The surface this binder covers runs from a helix near the target's N-terminus, across exposed strands, to another helix and the loop that follows it. The target is a CMP/dCMP-type deaminase domain-containing protein from Pseudomonadota.

Target sequence: MFMEIAHIVAKRSTCMRLNVGAVIVQDRRIVSIGYNGAPAGAPHCAGNDCPGKHYCQETIHAEENALRHLPAGLRRVNNQVVDLDLYVTDSPCAACFDKIKDHGGVRRIFFANPYRITNHLVSKRIGIYRVTPAGYIVDWSTKELVDVET

The binder is a 74-residue minibinder with two helices joined by a loop.

Starting sequence: SRARRRRQREAAEEIRIHLLVLAEVLENLGELGTRYGRRQGMSEDEIRRSVTRAGRAHIAMTADAIRRIEREAA

All structures and changes in binding described here come from computation, not from experiment. Each design is made from the best one so far, the current lead, and compared with it.

What happens when A57K puts a long, charged side chain into the binder's second helix? The design ranks lower, and the starting sequence remains the current lead. Like alanine, the lysine rests against the target's His69, and it adds a hydrogen bond to the backbone of target Arg68. However, binder His58 loses its hydrogen bond to the target's Ile33 backbone, and binder Met61 and Tyr36 also lose contacts. The extra bulk may disturb how the binder sits.

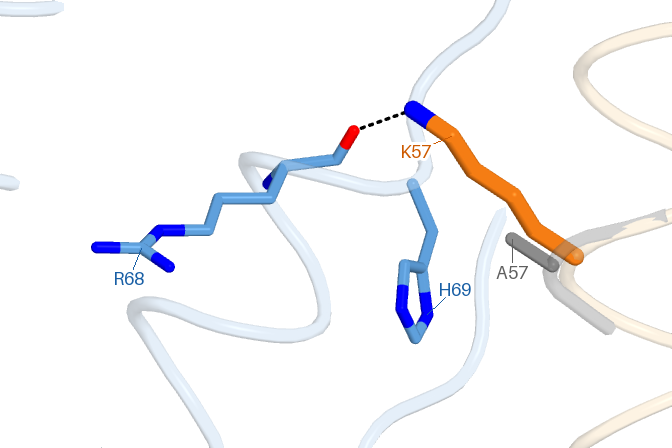
A57K beside target Arg68 and His69, with the old side chain in gray, the new one in orange and target residues in blue. In every panel, a dashed line is a polar contact in that particular model; only those that persist from model to model count as bonds in the text.

How does H18W, in the first helix, fare? Predicted binding is improved, and this design becomes the current lead. Histidine touches the target's Ile8, whereas tryptophan lies against Val9, Arg12 and Tyr35. Its broad ring probably suits this mix of aliphatic and aromatic surfaces, spanning the target's first helix and a nearby strand.

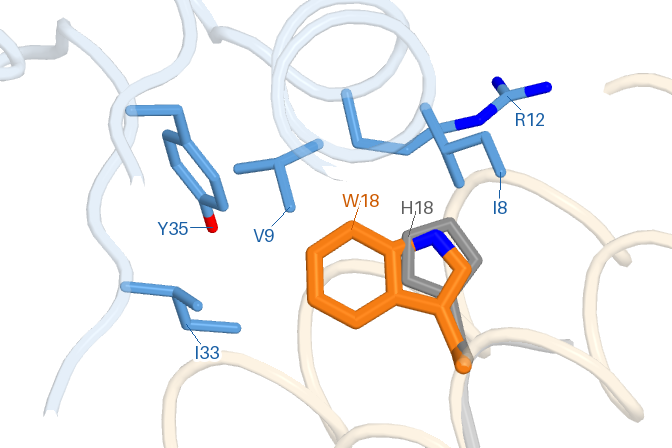
H18W with target Ile8, Val9, Arg12, Ile33 and Tyr35.

Does R53S, in the second helix, make a difference? Predicted binding is essentially unchanged, so Arg53 stays. In the current lead this arginine only grazes the target's Arg68, and serine makes no lasting contact, so there seems little to lose.

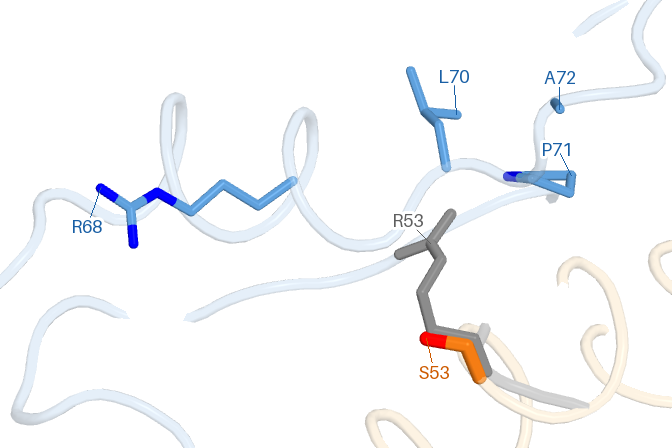
R53S with target Arg68, Leu70, Pro71 and Ala72.

What if W18L exchanges the aromatic ring for a branched aliphatic group? The design scores far below the current lead, which keeps its tryptophan. Leucine gives up the target's Val9, Arg12 and Tyr35 and touches Ile8, as histidine does. Binder Arg68 also loses its hydrogen bonds to the target's Tyr35 and Arg12 backbone. Hydrophobicity alone appears insufficient here without the reach of a large ring.

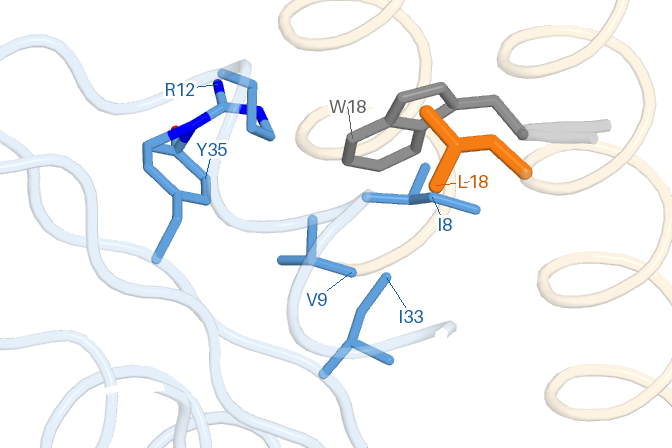
W18L with target Ile8, Val9, Arg12, Ile33 and Tyr35.

What comes of removing a negative charge from the second helix with D64S? The design ranks about level and is set aside. Aspartate and serine both merely brush the target's Tyr35, which suggests the charge contributes little.

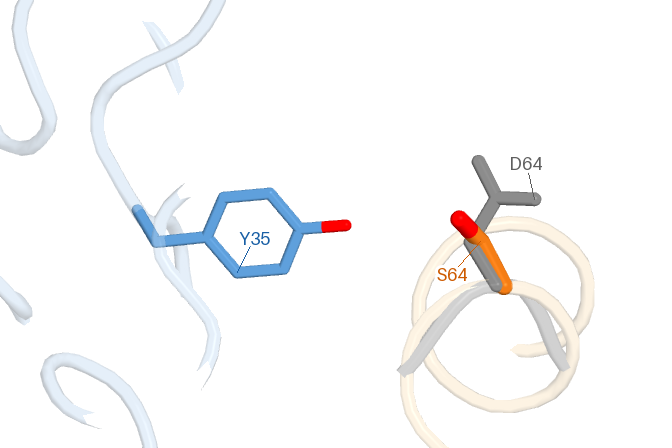
D64S with target Tyr35.

How do L29I and R68Q, one in each helix, work together? The design outperforms the current lead in silico, and both substitutions are carried forward. Isoleucine keeps leucine's contact with the target's Pro71 and adds Val31. Glutamine retains the hydrogen bond to the target's Arg12 backbone and leans on that residue, while giving up Thr14 and Tyr35. A snugger nonpolar fit could help, as could less positive charge beside Arg12, but neither substitution is tested alone.

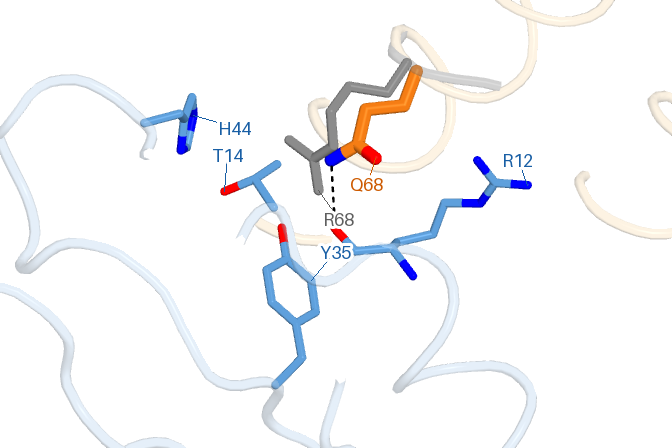
R68Q with target Arg12, Thr14, Tyr35 and His44.

What does Q40K do at the end of the first helix? Predicted binding holds steady, and Gln40 is kept. Glutamine touches the target's Val77 and Gln80, while lysine lies along Arg76. That brings like charges together at no evident cost, perhaps because flexible side chains at the edge of an interface can keep their tips apart.

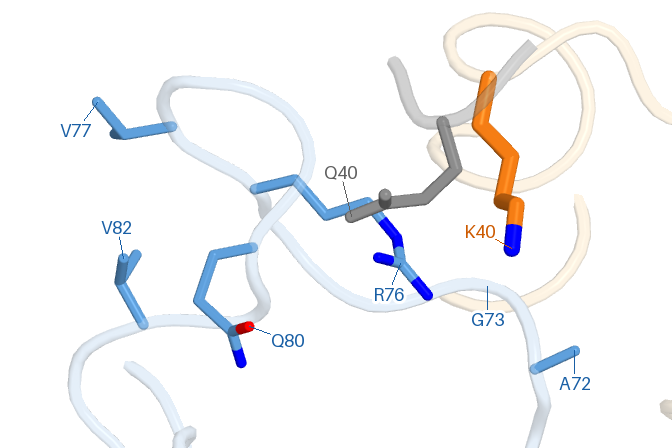
Q40K with target Ala72, Gly73, Arg76, Val77, Gln80 and Val82.

What follows when D64T and E72Q neutralize two acids in the second helix? The design scores about the same and is not adopted. In the current lead, binder Asp64 hydrogen-bonds to the target's Tyr35, whereas threonine only skims Tyr35 and His44. At binder position 72, a salt bridge with target Arg12 becomes a hydrogen bond, which may be an adequate replacement.

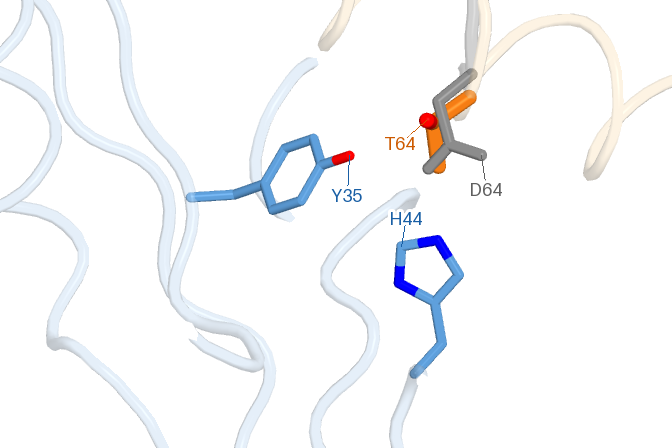
D64T with target Tyr35 and His44.

How does the binder's connecting loop respond to M42Y? The ranking hardly moves, and Met42 remains. Methionine rests on the target's Ala72, while tyrosine leaves it and makes only glancing contact with Arg76. The larger ring seems to find no pocket here.

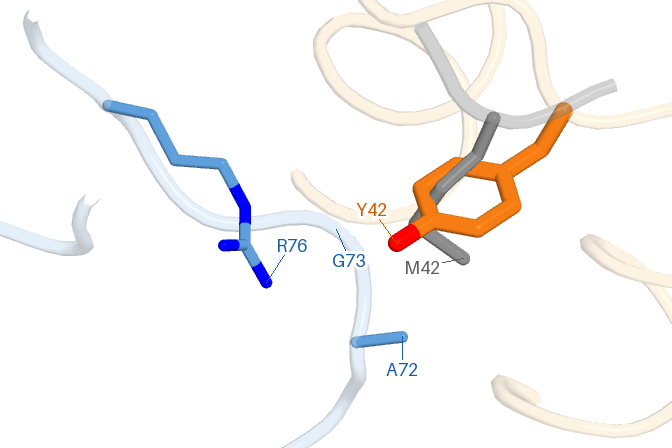
M42Y with target Ala72, Gly73 and Arg76.

What is the effect of E24M, which makes a first-helix position nonpolar? Predicted binding is unchanged, and the current lead stands. Both side chains lie against the target's Ile30. Elsewhere, binder Tyr36 gains contact with target Val81 and Val82, and binder Gln40 hydrogen-bonds to the target's Arg76 backbone. These added contacts bring no clear benefit.

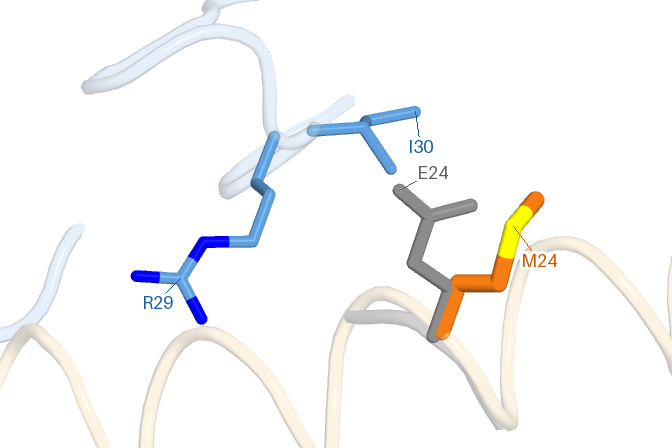
E24M with target Arg29 and Ile30.

Where do S50K and Q68T, both in the second helix, leave the design? It ranks far lower and is dropped. Lysine still touches the target's Ala72 but lacks serine's hydrogen bond to its backbone. Threonine scarcely reaches target Arg12, losing glutamine's backbone hydrogen bond too. Binder Asn28 also loses a hydrogen bond to target Arg29. The helix may be loosened at both ends, though the blame cannot be divided.

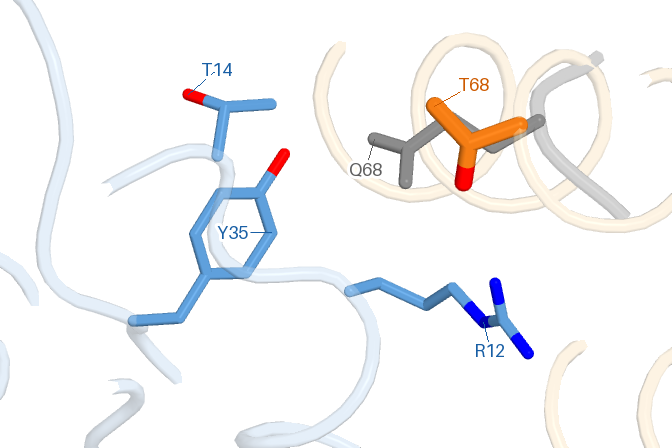
Q68T with target Arg12, Thr14 and Tyr35.

What if Q40M and Q68M replace two glutamines with methionines? The design performs on a par with the current lead in silico, and neither is kept. Binder Met40 trades the target's Val77 and Gln80 for Arg76. Binder Met68 forgoes the backbone hydrogen bond but lies against target Arg12 and Thr14. Taken with the arginine, glutamine and threonine versions, this suggests that reach may matter more at position 68 than that bond.

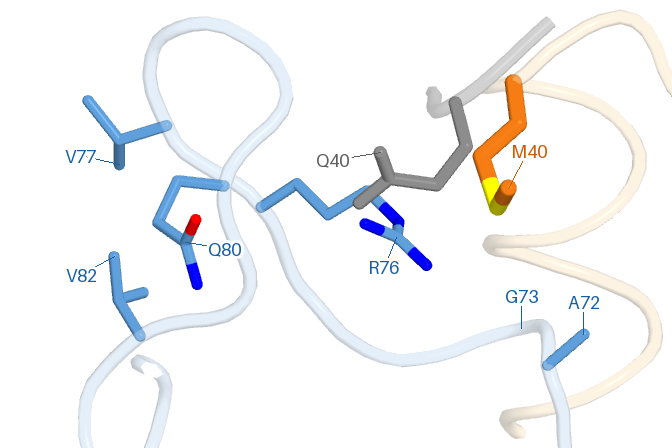
Q40M with target Ala72, Gly73, Arg76, Val77, Gln80 and Val82.

How does A65V, a small increase in bulk in the second helix, turn out? Predicted binding stays about the same, so Ala65 is retained. Valine keeps the target's Arg12 and adds Tyr35, and binder Tyr36 picks up target Asp27, Val81 and Val82. Meanwhile, binder Met61 comes away from target Gly34, and binder Gln68 no longer leans on Arg12. Gains and losses may cancel.

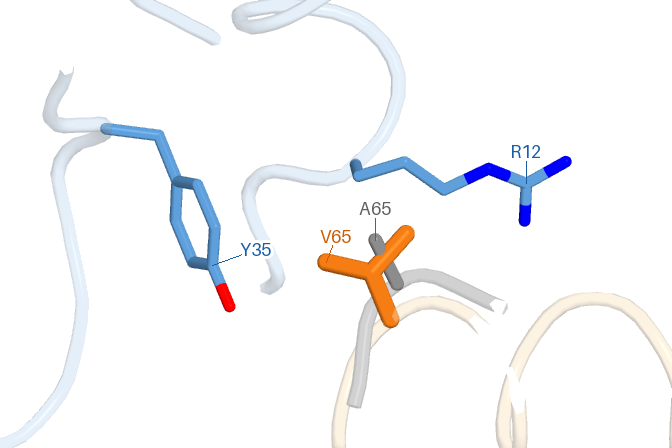
A65V with target Arg12 and Tyr35.

What do V21I and E31H do to the first helix? The design ranks alongside the current lead without replacing it. Isoleucine keeps the target's Ile5 but loses Ile33. Histidine makes no stable contact where glutamate forms a salt bridge with target Arg29, and binder Asn28 loses its hydrogen bond to that arginine. Polar links to this side chain thus appear dispensable, at least in this combination.

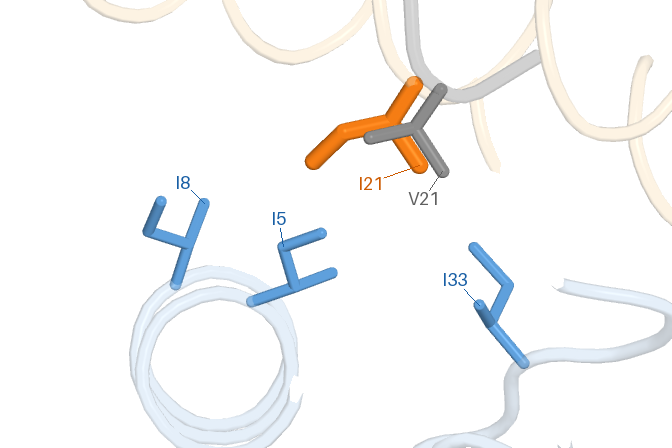
V21I with target Ile5, Ile8 and Ile33.

How does I29V combine with E72Q? No clear change in affinity is expected, and the current lead stays. Valine reaches the target's Val31 and Pro71 just as isoleucine does, and glutamine again hydrogen-bonds to target Arg12. Either branched side chain seems able to cover this nonpolar patch.

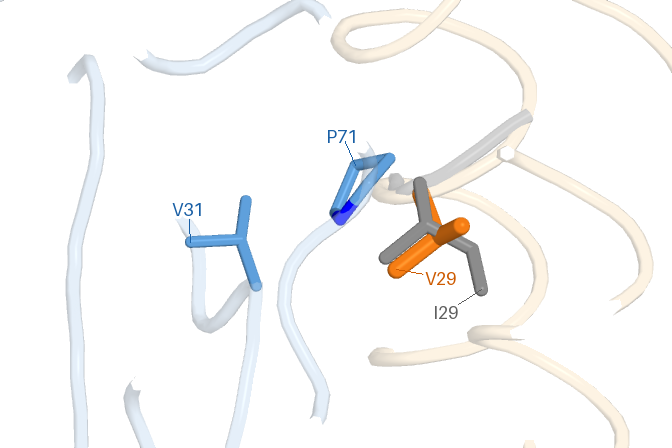
I29V with target Val31 and Pro71.

What happens with H58P and M61V, midway along the second helix? The pair is expected to reduce affinity sharply and is discarded. Histidine hydrogen-bonds to the target's Ser32 and Ile33 backbone and nestles against His69, whereas proline holds no lasting contact. Valine keeps target Ile33 and Tyr35 but misses Gly34 and His69, which methionine reaches. Binder Asn28 and Ser50 lose hydrogen bonds as well. Proline may also distort the helix, although its effect cannot be separated from valine's.

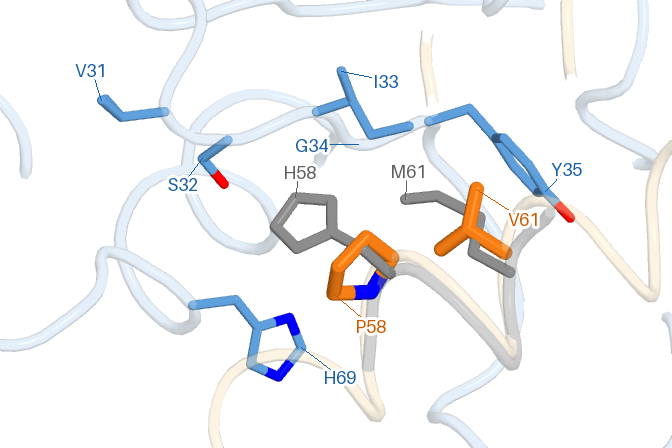
H58P and M61V with target Val31, Ser32, Ile33, Gly34, Tyr35 and His69.

What results from pairing N28K in the first helix with E72D in the second? The design underperforms by a wide margin in silico and is not kept. In the current lead, binder Asn28 hydrogen-bonds to the target's Arg29 and Ile30 backbone, and binder Glu72 pairs with target Arg12. The variant cannot be placed reliably on the target, so its contacts are unknown. Lysine might be repelled by Arg29, or aspartate might be too short for Arg12.

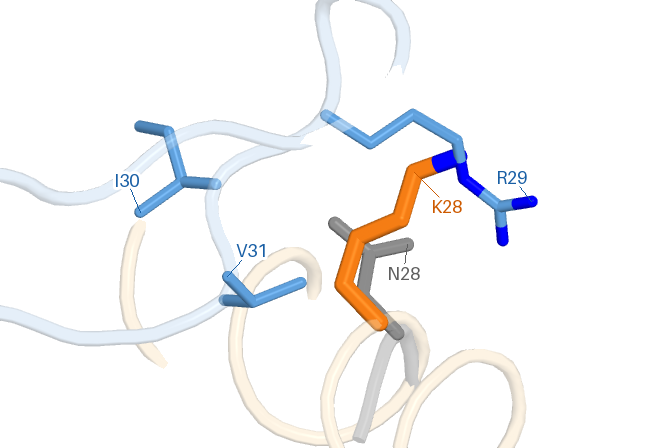
N28K, with the variant laid onto the earlier design's pose, beside target Arg29, Ile30 and Val31.

How do Y36N and S50D, one in each helix, compare with the current lead? The design scores about level, and neither substitution is adopted. Asparagine loses tyrosine's hydrogen bond to the target's Gln26 but keeps Leu74 and adds Val77. Aspartate touches target Pro71 and hydrogen-bonds to the backbone of Ala72 and Gly73. A short polar side chain seems to suit this loop, though the two changes could offset each other.

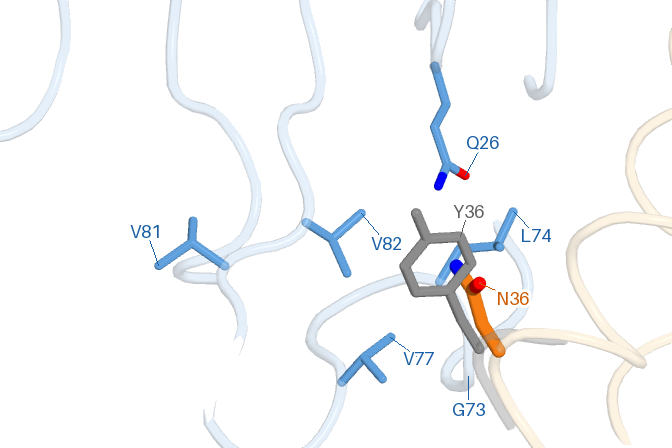
Y36N with target Gln26, Gly73, Leu74, Val77, Val81 and Val82.

The best design overall carries H18W, L29I and R68Q. It ranks far above the start, and its interface is predicted with confidence.

Final sequence: SRARRRRQREAAEEIRIWLLVLAEVLENIGELGTRYGRRQGMSEDEIRRSVTRAGRAHIAMTADAIRQIEREAA

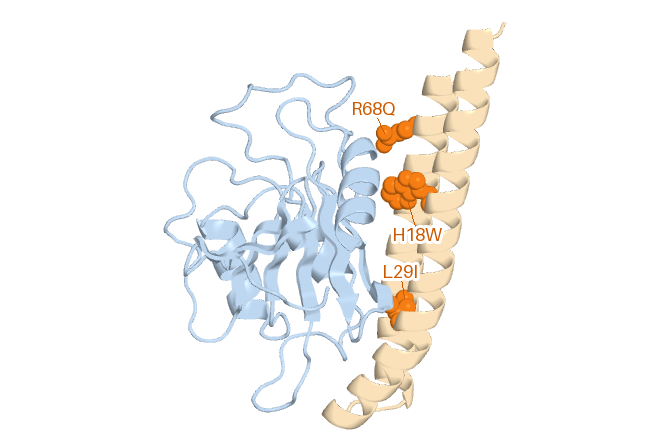
The whole final complex, with the target in pale blue, the binder in pale orange and the side chains that differ from the start as orange spheres.

So what does this target want from a binder? The predictions most clearly favor a large aromatic ring at binder position 18, with tryptophan covering the target's Val9, Arg12, Ile33 and Tyr35. They also favor isoleucine or valine at 29, against target Val31 and Pro71, and a side chain at 68 that reaches target Arg12, such as glutamine or methionine. Alanine is preferred to lysine at 57.

Evidence from paired substitutions supports keeping binder His58 and Met61 over the target's Ser32 to Tyr35, and Asn28 at the backbone of target Ile30. It also supports serine or aspartate at binder position 50, for the target's Ala72 backbone, and glutamate or glutamine at 72, facing target Arg12. Binder positions 24, 40, 42, 53, 64 and 65 tolerate the substitutions tried without clear gain.

The predictions argue against a smaller side chain at 18 and against the pairs S50K with Q68T, H58P with M61V, and N28K with E72D. Together these suggest avoiding proline within the second helix, side chains too short to reach the target, and lysine where a compact polar residue meets the target's backbone.